Q: The target is an ABM domain-containing protein from Myxococcus.

Target sequence: MAVMVMVKLRSQSEYDAVARELVRRGVTSTALLSHVSAATDEGFLVVDIWPSRQAWEQFVSSKLEPCMKAVPGIARPEVRIFEAYNVGWPGRMAEAEEQPQAH

Starting antibody Fv, numbered sequentially along each chain: VH: QVQLQQPGAEVVKPGASVRLSCKASGYTITDYIMNWVKQRPGQGLEWIGNIDPDNGKTNHNEKFKSKATLTADTSSSTAYMQLSSLTSDDSAVYYCARQQWLTRAFAYWGQGTTLTVSS VL: DVQMTQSPASLSVSVGETVTITCRASENIKKKLAWYQQKQGKSPQLLVYAGIEVKAGVPSRFSGSGSGTQYSLKINSLQSEDFGSYYCQHVYKHPFTFGSGTKLEIK

The two are predicted to dock like this:
Amino acid sequence: MAVMVMVKLRSQSEYDAVARELVRRGVTSTALLSHVSAATDEGFLVVDIWPSRQAWEQFVSSKLEPCMKAVPGIARPEVRIFEAYNVGWPGRMAEAEEQPQAH
Amino acid sequence: QVQLQQPGAEVVKPGASVRLSCKASGYTITDYIMNWVKQRPGQGLEWIGNIDPDNGKTNHNEKFKSKATLTADTSSSTAYMQLSSLTSDDSAVYYCARQQWLTRAFAYWGQGTTLTVSS
Amino acid sequence: DVQMTQSPASLSVSVGETVTITCRASENIKKKLAWYQQKQGKSPQLLVYAGIEVKAGVPSRFSGSGSGTQYSLKINSLQSEDFGSYYCQHVYKHPFTFGSGTKLEIK
């Protein structure tokens, strides 16, 4: 079951610092299906679609957490995980979950 | 795959010291805080303390501050807990557990070392 | 220090029943709470993190809920493999105290 993951960071500068650390460590591909980020009135929001809760948890444990720990002064973000009800792709109607493709 | 390996058993005499080990594999030990937990036979879990292997910083439950010394050796990917002035009250299973950075929950546990303090 | 009051201390229940285990913290712990299952002779295993998030691979009959000072673990339609001990733990501030545990025995 695909999941929608919402990560609330304090700022774009925190997002950018984590992104730079991921690049520096050579994290260039993941099982991630979709990644959107934007500034909000409460900080900086990331909305991801992952093919499963397990794929998200594996990415967190093996890649994301080491990067975040390495960023000086970073606050632990608020994270919410929801089972996806419907996931739409360009040119396709809602249907049973599609297998993830290489990114 | 993340694994924490502990010796299965240690038998020591009262008044001695012992150093329990927790060897980490499948990740870089400096990326996560390591915790230690005590469980006496038939009893609940007690948090002893933790160590950040990246900088050696420790935190202790006050109950264990003079009993337990926490260290880490990054070159061997091993965390250690030394228990001093052993008594029968120290006979227990001792776990190491890796703290997730994001949630602080203990997602990975060693199999535990059974310490027996016996004359 | 934050103190954790876990109840009940033990339950004897049948397969198929629903159980709820509760933890109360002495102050607001902001969902910095985990639930663990420990089967006899085994290491604890993480079931729920961040108060409400069920770890991947944990059966869907397990759920966590709560906020502030009150948290619960619910097991719907209990299975024979669910017997053992359950512990809550806050990870809000040091010391990271465990609840006293709940022993779940299957009739």

All structures and effects on binding here come from computation, not experiment.

What happens with heavy T30P in CDR-H1 and heavy D52E in CDR-H2?

A: Predicted affinity is much lower, and the mutant has no reliable pose. Both original residues hold target K69, T30 through a backbone hydrogen bond and D52 through a salt bridge. Proline restricts the backbone and glutamate lengthens the acid's reach, so either could upset that arrangement.

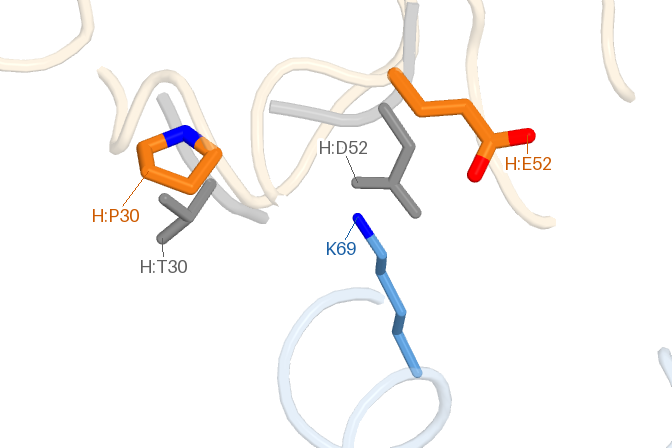
Heavy T30P and D52E near target K69, with old side chains in gray, new ones in orange and target residues in blue. Each close-up shows one of several predicted models, with close polar atoms joined by dashes; the text counts only contacts that most of the models share.

Q: What about heavy Q100G, in CDR-H3?

A: It is predicted to be beneficial and becomes the running best. The contacts do not explain why: glycine gives up a hydrogen bond to target E65, and light Y49 stops packing against target E57. Perhaps the loop settles more easily with a small, flexible residue here.

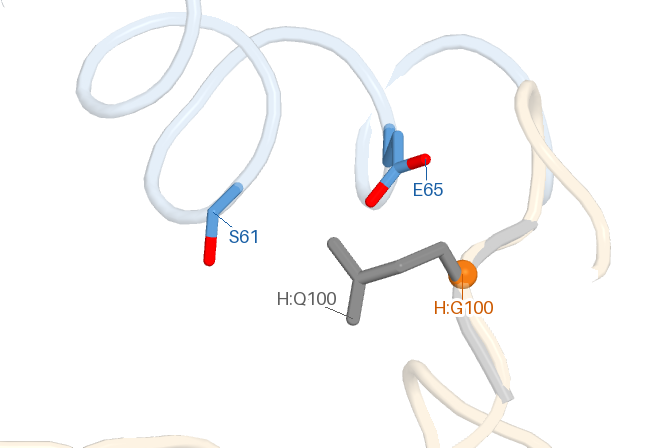
Heavy Q100G with target S61 and E65.

Q: How does heavy D54S fare with light E53L, in CDR-L2?

A: The pair is predicted to be strongly deleterious, with no dependable placement on the target. Heavy D54 only grazes target K69, whereas light E53 forms salt bridges with target R53 and R80. Leucine cannot pair with those arginines, which makes it the likelier cause, though neither substitution is tested alone.

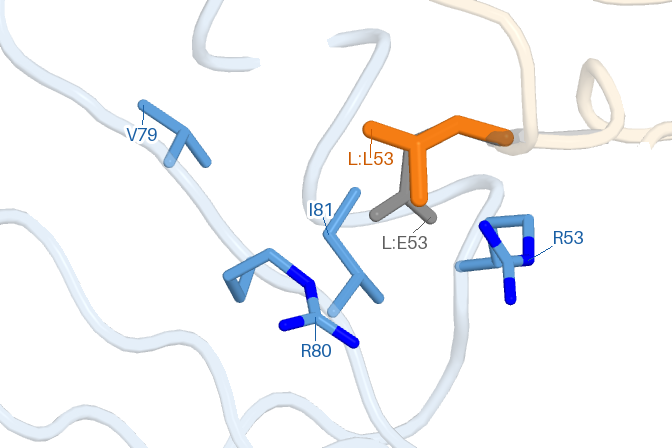
Light E53L, laid onto the earlier design's pose, with target R53, V79, R80 and I81.

Q: And heavy W101H with light V54Y?

A: Predicted affinity falls far below the running best, and the pose is uncertain. Heavy W101 packs against target E65, M68, K69, I74, R76 and P77, with backbone hydrogen bonds to E65 and R76. Histidine probably covers too little of that surface. Light V54 has a backbone hydrogen bond to target R53, which a bulky tyrosine might also disturb.

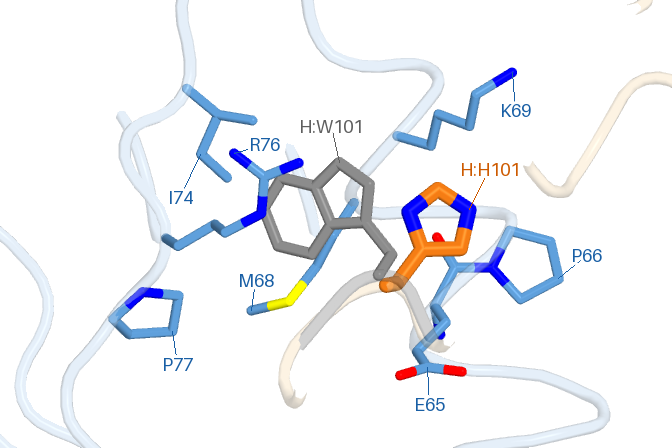
Heavy W101H, laid onto the earlier design's pose, among target E65, M68, K69, I74, R76 and P77.

Q: What comes of heavy D31V with heavy W101Q?

A: Predicted affinity is far lower, and no convincing complex emerges. In the running best, heavy D31 forms a salt bridge with target R25 and rests against target P66. Valine removes that charge, while glutamine replaces the broad tryptophan ring with a slim polar chain. Both losses may matter.

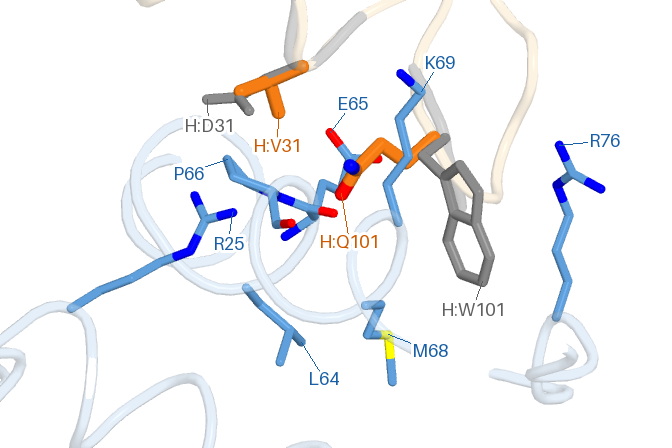
Heavy W101Q and D31V, laid onto the earlier design's pose, with target residues including R25, E65, P66 and M68.

Q: What does heavy T30D do alone?

A: It is predicted to be neutral and is not kept. The hydrogen bond to target K69 survives, as suits a contact made through the backbone. Neighboring heavy D31 loses its salt bridge with target R25, at no evident net cost.

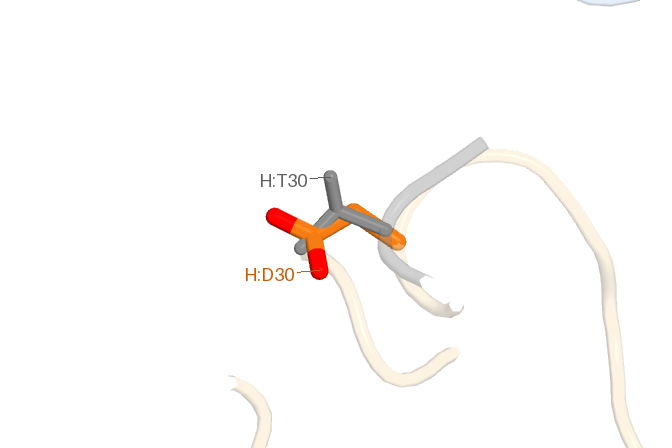
Heavy T30D, with no target residue close enough to be drawn.

Q: How about heavy Y32H with heavy T103Y?

A: Predicted affinity is higher, and this mutant becomes the running best. Heavy T103 scarcely reaches target E65, but tyrosine hydrogen-bonds to target W56 and packs against target V79. Histidine keeps the bond to the target S61 backbone and the packing on E65, while losing the hydrogen bond to E65 and the contact with P66.

Elsewhere, light Y49 packs against target E57 again, heavy R98 and Y108 lose hydrogen bonds to target S61, and light E53 loses its salt bridge with target R80. The new tyrosine is a plausible source of the gain, but is not isolated.

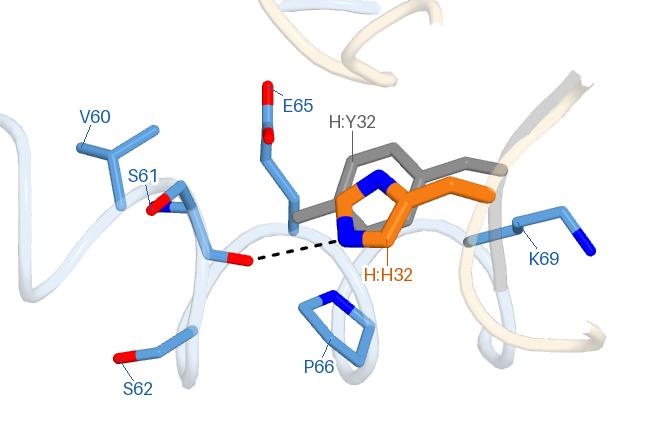
Heavy Y32H with target V60, S61, S62, E65, P66 and K69.

Q: What if heavy H32Y reverses one of those, alongside heavy R104L?

A: The combination is predicted to be beneficial and takes over as the running best. Heavy Y32 recovers its hydrogen bond to target E65 and its packing on P66. Heavy R104 puts a positive charge beside target R76, and leucine keeps the packing without that repulsion. Either substitution, or both, could account for the improvement.

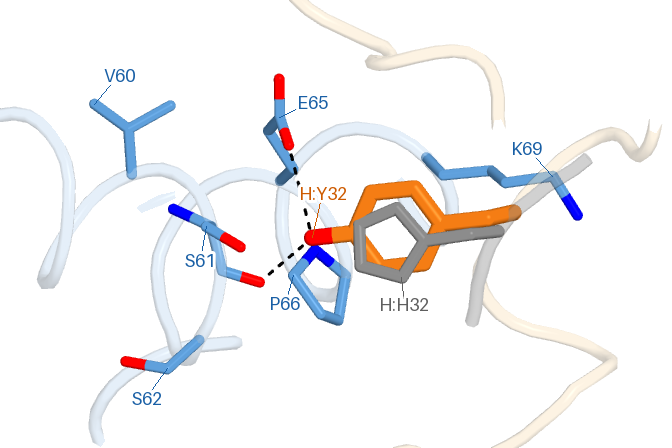
Heavy H32Y with target V60, S61, S62, E65, P66 and K69.

Q: What about heavy L104Q with light Y49H, a framework substitution?

A: Predicted affinity is lower. Glutamine still lies against target R76, so the visible loss is on the light chain. Light Y49 hydrogen-bonds to target E57 and packs against E57 and I81, whereas the shorter histidine hardly reaches E57. That is the likelier explanation, although the more polar glutamine may contribute.

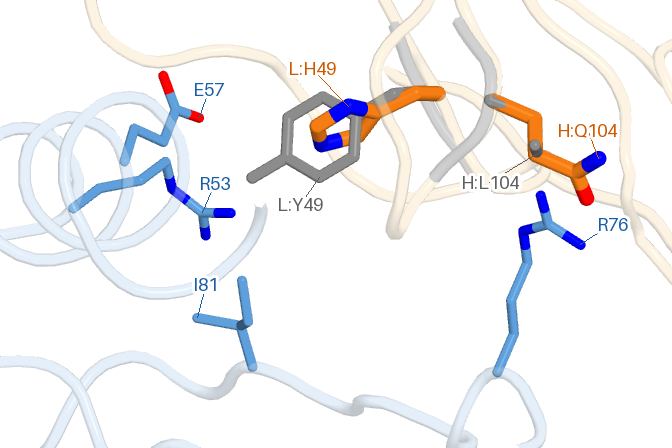
Light Y49H and heavy L104Q with target R53, E57, R76 and I81.

Q: How do heavy R98L and heavy W101M fare?

A: They are predicted to be strongly deleterious, leaving the binding pose unresolved. Heavy R98 by now only brushes target S61, though it could help shape the loop. Methionine is hydrophobic but lacks tryptophan's flat face. All three replacements of heavy W101 so far accompany a large predicted loss, which suggests the ring matters, although each comes with a second substitution.

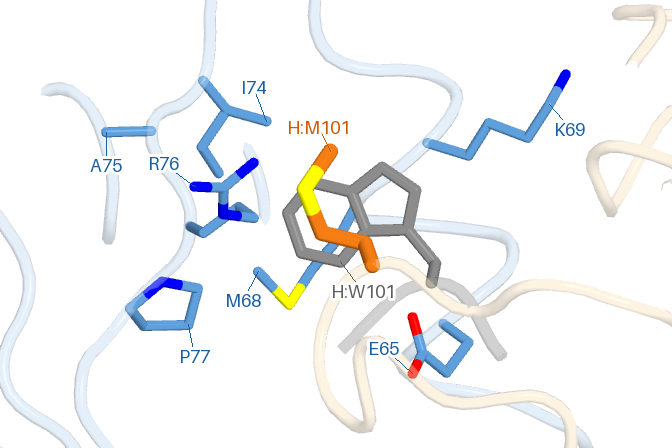
Heavy W101M among target E65, M68, K69, I74, A75, R76 and P77.

Q: And light E53Y with light K55R?

A: Predicted affinity is about the same, so the running best stands. Tyrosine trades the salt bridge with target R53 for packing against it, and keeps glutamate's packing and hydrogen bond at target I81, the latter to its backbone. Arginine at light 55 stays peripheral, like the lysine. Light Y49 loses contact with target I81, while light K31 no longer sits near the like charge of target R80.

An acid at light 53 therefore seems dispensable. Tyrosine may succeed in replacing it because, unlike leucine, it can still hydrogen-bond through its side chain.

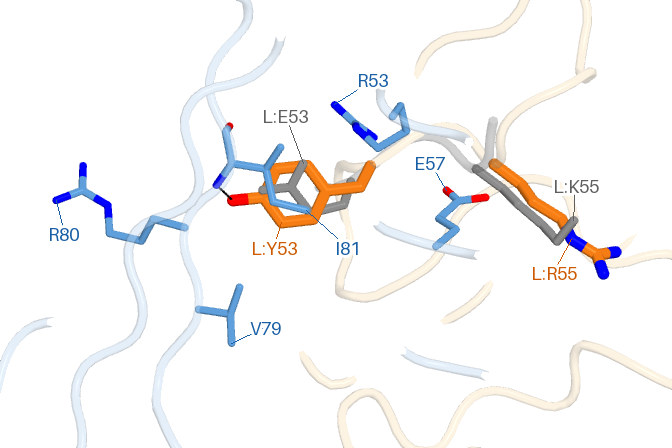
Light E53Y and K55R with target R53, E57, V79, R80 and I81.

Q: What happens with heavy T30L and heavy L102F?

A: Predicted affinity is much lower, and the antibody cannot be placed with confidence. Heavy L102 fits among target V60, E65, P77 and V79 and makes a backbone hydrogen bond to E65. Phenylalanine may be too large there. Heavy 30 contacts target K69 through the backbone and tolerates aspartate, but that does not clear leucine.

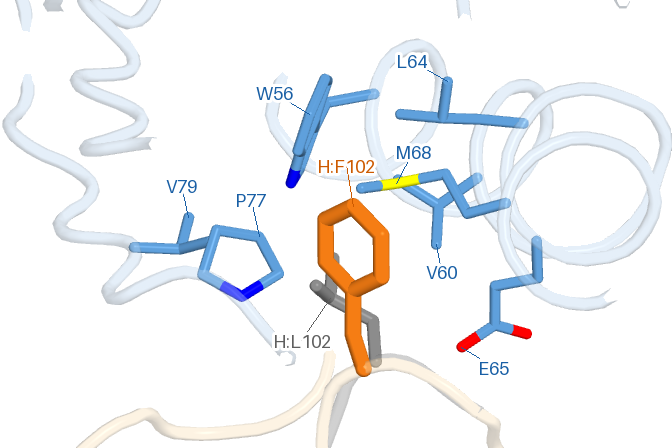
Heavy L102F with target W56, V60, L64, E65, M68, P77 and V79.

Q: What is the effect of light V54A with light K55M?

A: This pair is predicted to be strongly deleterious, with no trustworthy pose. The contacts offer little explanation: light V54 bonds to target R53 through the backbone, and light K55 only skims target R53 and E57. These side chains may instead support the shape of CDR-L2.

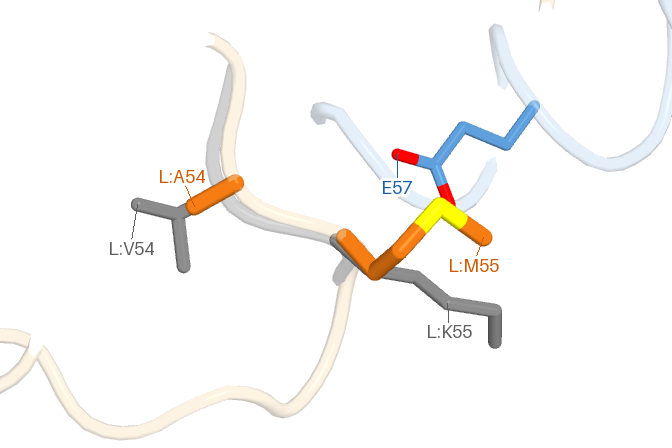
Light V54A and K55M with target E57.

Q: How about heavy D54E with heavy Y103W?

A: Predicted affinity is lower, despite new salt bridges from heavy E54 to target K69 and from light K55 to target E57. Tryptophan packs against target W56 and V79 but loses tyrosine's hydrogen bond to W56. Heavy D31 also loses its bridge to target R25, heavy L102 its packing on target V79, and light Y49 its packing on target I81. The larger ring may displace its neighbors, though the glutamate could share the blame.

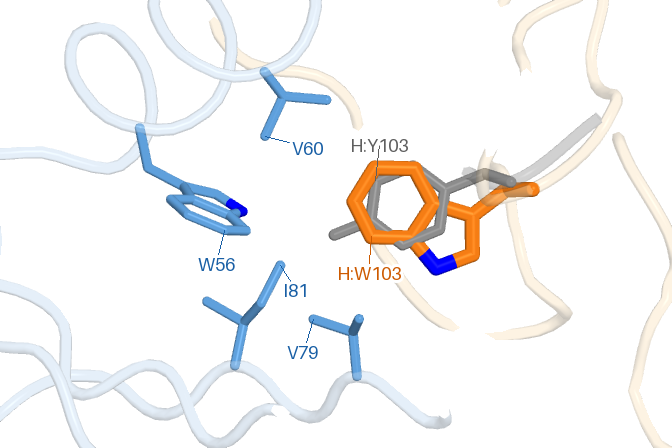
Heavy Y103W with target W56, V60, V79 and I81.

Q: What about heavy Y32I with heavy L102F?

A: Predicted affinity is far lower, and the pose is again unreliable. Isoleucine lacks the ring and hydroxyl with which heavy Y32 engages target S61, E65 and P66. Heavy L102F now appears in two large predicted losses with different partners, which strengthens the suspicion of crowding without proving it.

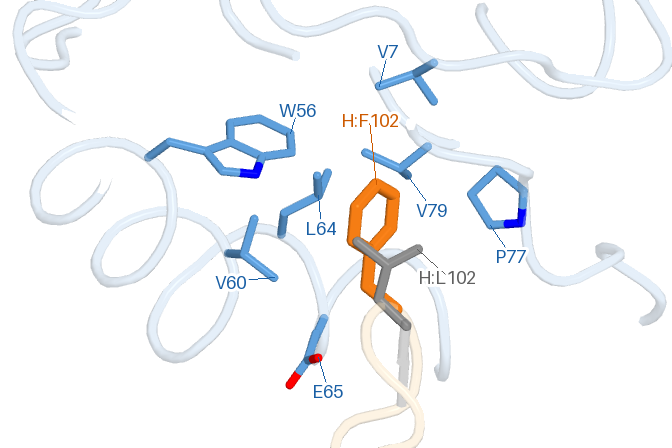
Heavy L102F with target V7, W56, V60, L64, E65, P77 and V79.

Q: And light Y49K with light A56V?

A: The mutant is predicted to be strongly deleterious. Lysine forms a salt bridge with target E57 but gives up tyrosine's hydrogen bond and its packing on E57 and I81. Valine packs against target R53, Q54 and E57, yet loses alanine's backbone hydrogen bond to E57. Heavy L102 also leaves target V60, and heavy Y103 leaves target W56 and V79. This suggests a wider shift that one new ion pair cannot offset.

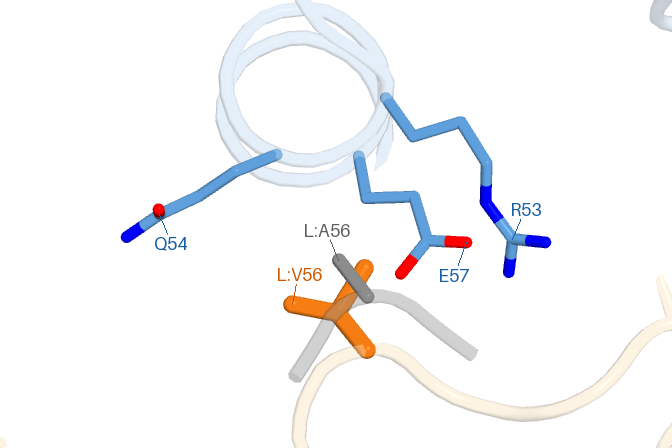
Light A56V with target R53, Q54 and E57.

Q: Which design is best overall?

A: It is the one carrying heavy Q100G, T103Y and R104L, with heavy Y32 restored. Its modelled interface is confident, and its predicted affinity is much higher than that of the starting antibody.

Final sequence: VH: QVQLQQPGAEVVKPGASVRLSCKASGYTITDYIMNWVKQRPGQGLEWIGNIDPDNGKTNHNEKFKSKATLTADTSSSTAYMQLSSLTSDDSAVYYCARQGWLYLAFAYWGQGTTLTVSS VL: DVQMTQSPASLSVSVGETVTITCRASENIKKKLAWYQQKQGKSPQLLVYAGIEVKAGVPSRFSGSGSGTQYSLKINSLQSEDFGSYYCQHVYKHPFTFGSGTKLEIK

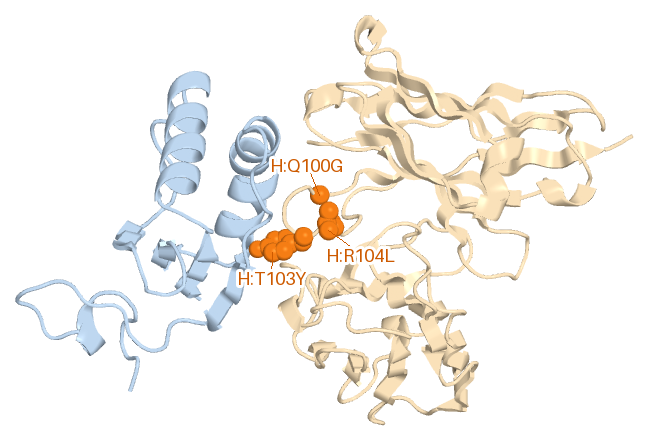
The final complex, with the target in pale blue, the binder in pale orange and side chains that differ from the start as orange spheres.

Q: What does this target want from a binder?

A: The predictions favor an interface centered on CDR-H3: a broad tryptophan at heavy 101 against target M68, I74 and P77, a leucine at heavy 102 near target V60 and V79, and a tyrosine at heavy 103 reaching target W56. Glycine suits heavy 100, and an uncharged leucine suits heavy 104 beside target R76.

Around that core, they favor tyrosines at heavy 32 and light 49, which combine packing with hydrogen bonds to target E65 and E57, respectively. The best design retains aspartates at heavy 31 and 52, facing target R25 and K69. Light 53 appears to accept glutamate or tyrosine, and light V54 and A56 are best left alone.

The predictions argue against shrinking heavy W101, enlarging heavy L102 or Y103, placing positive charge beside target R76, or trading good packing for an extra salt bridge. Most of these preferences rest on paired substitutions, so they are less certain for any single position.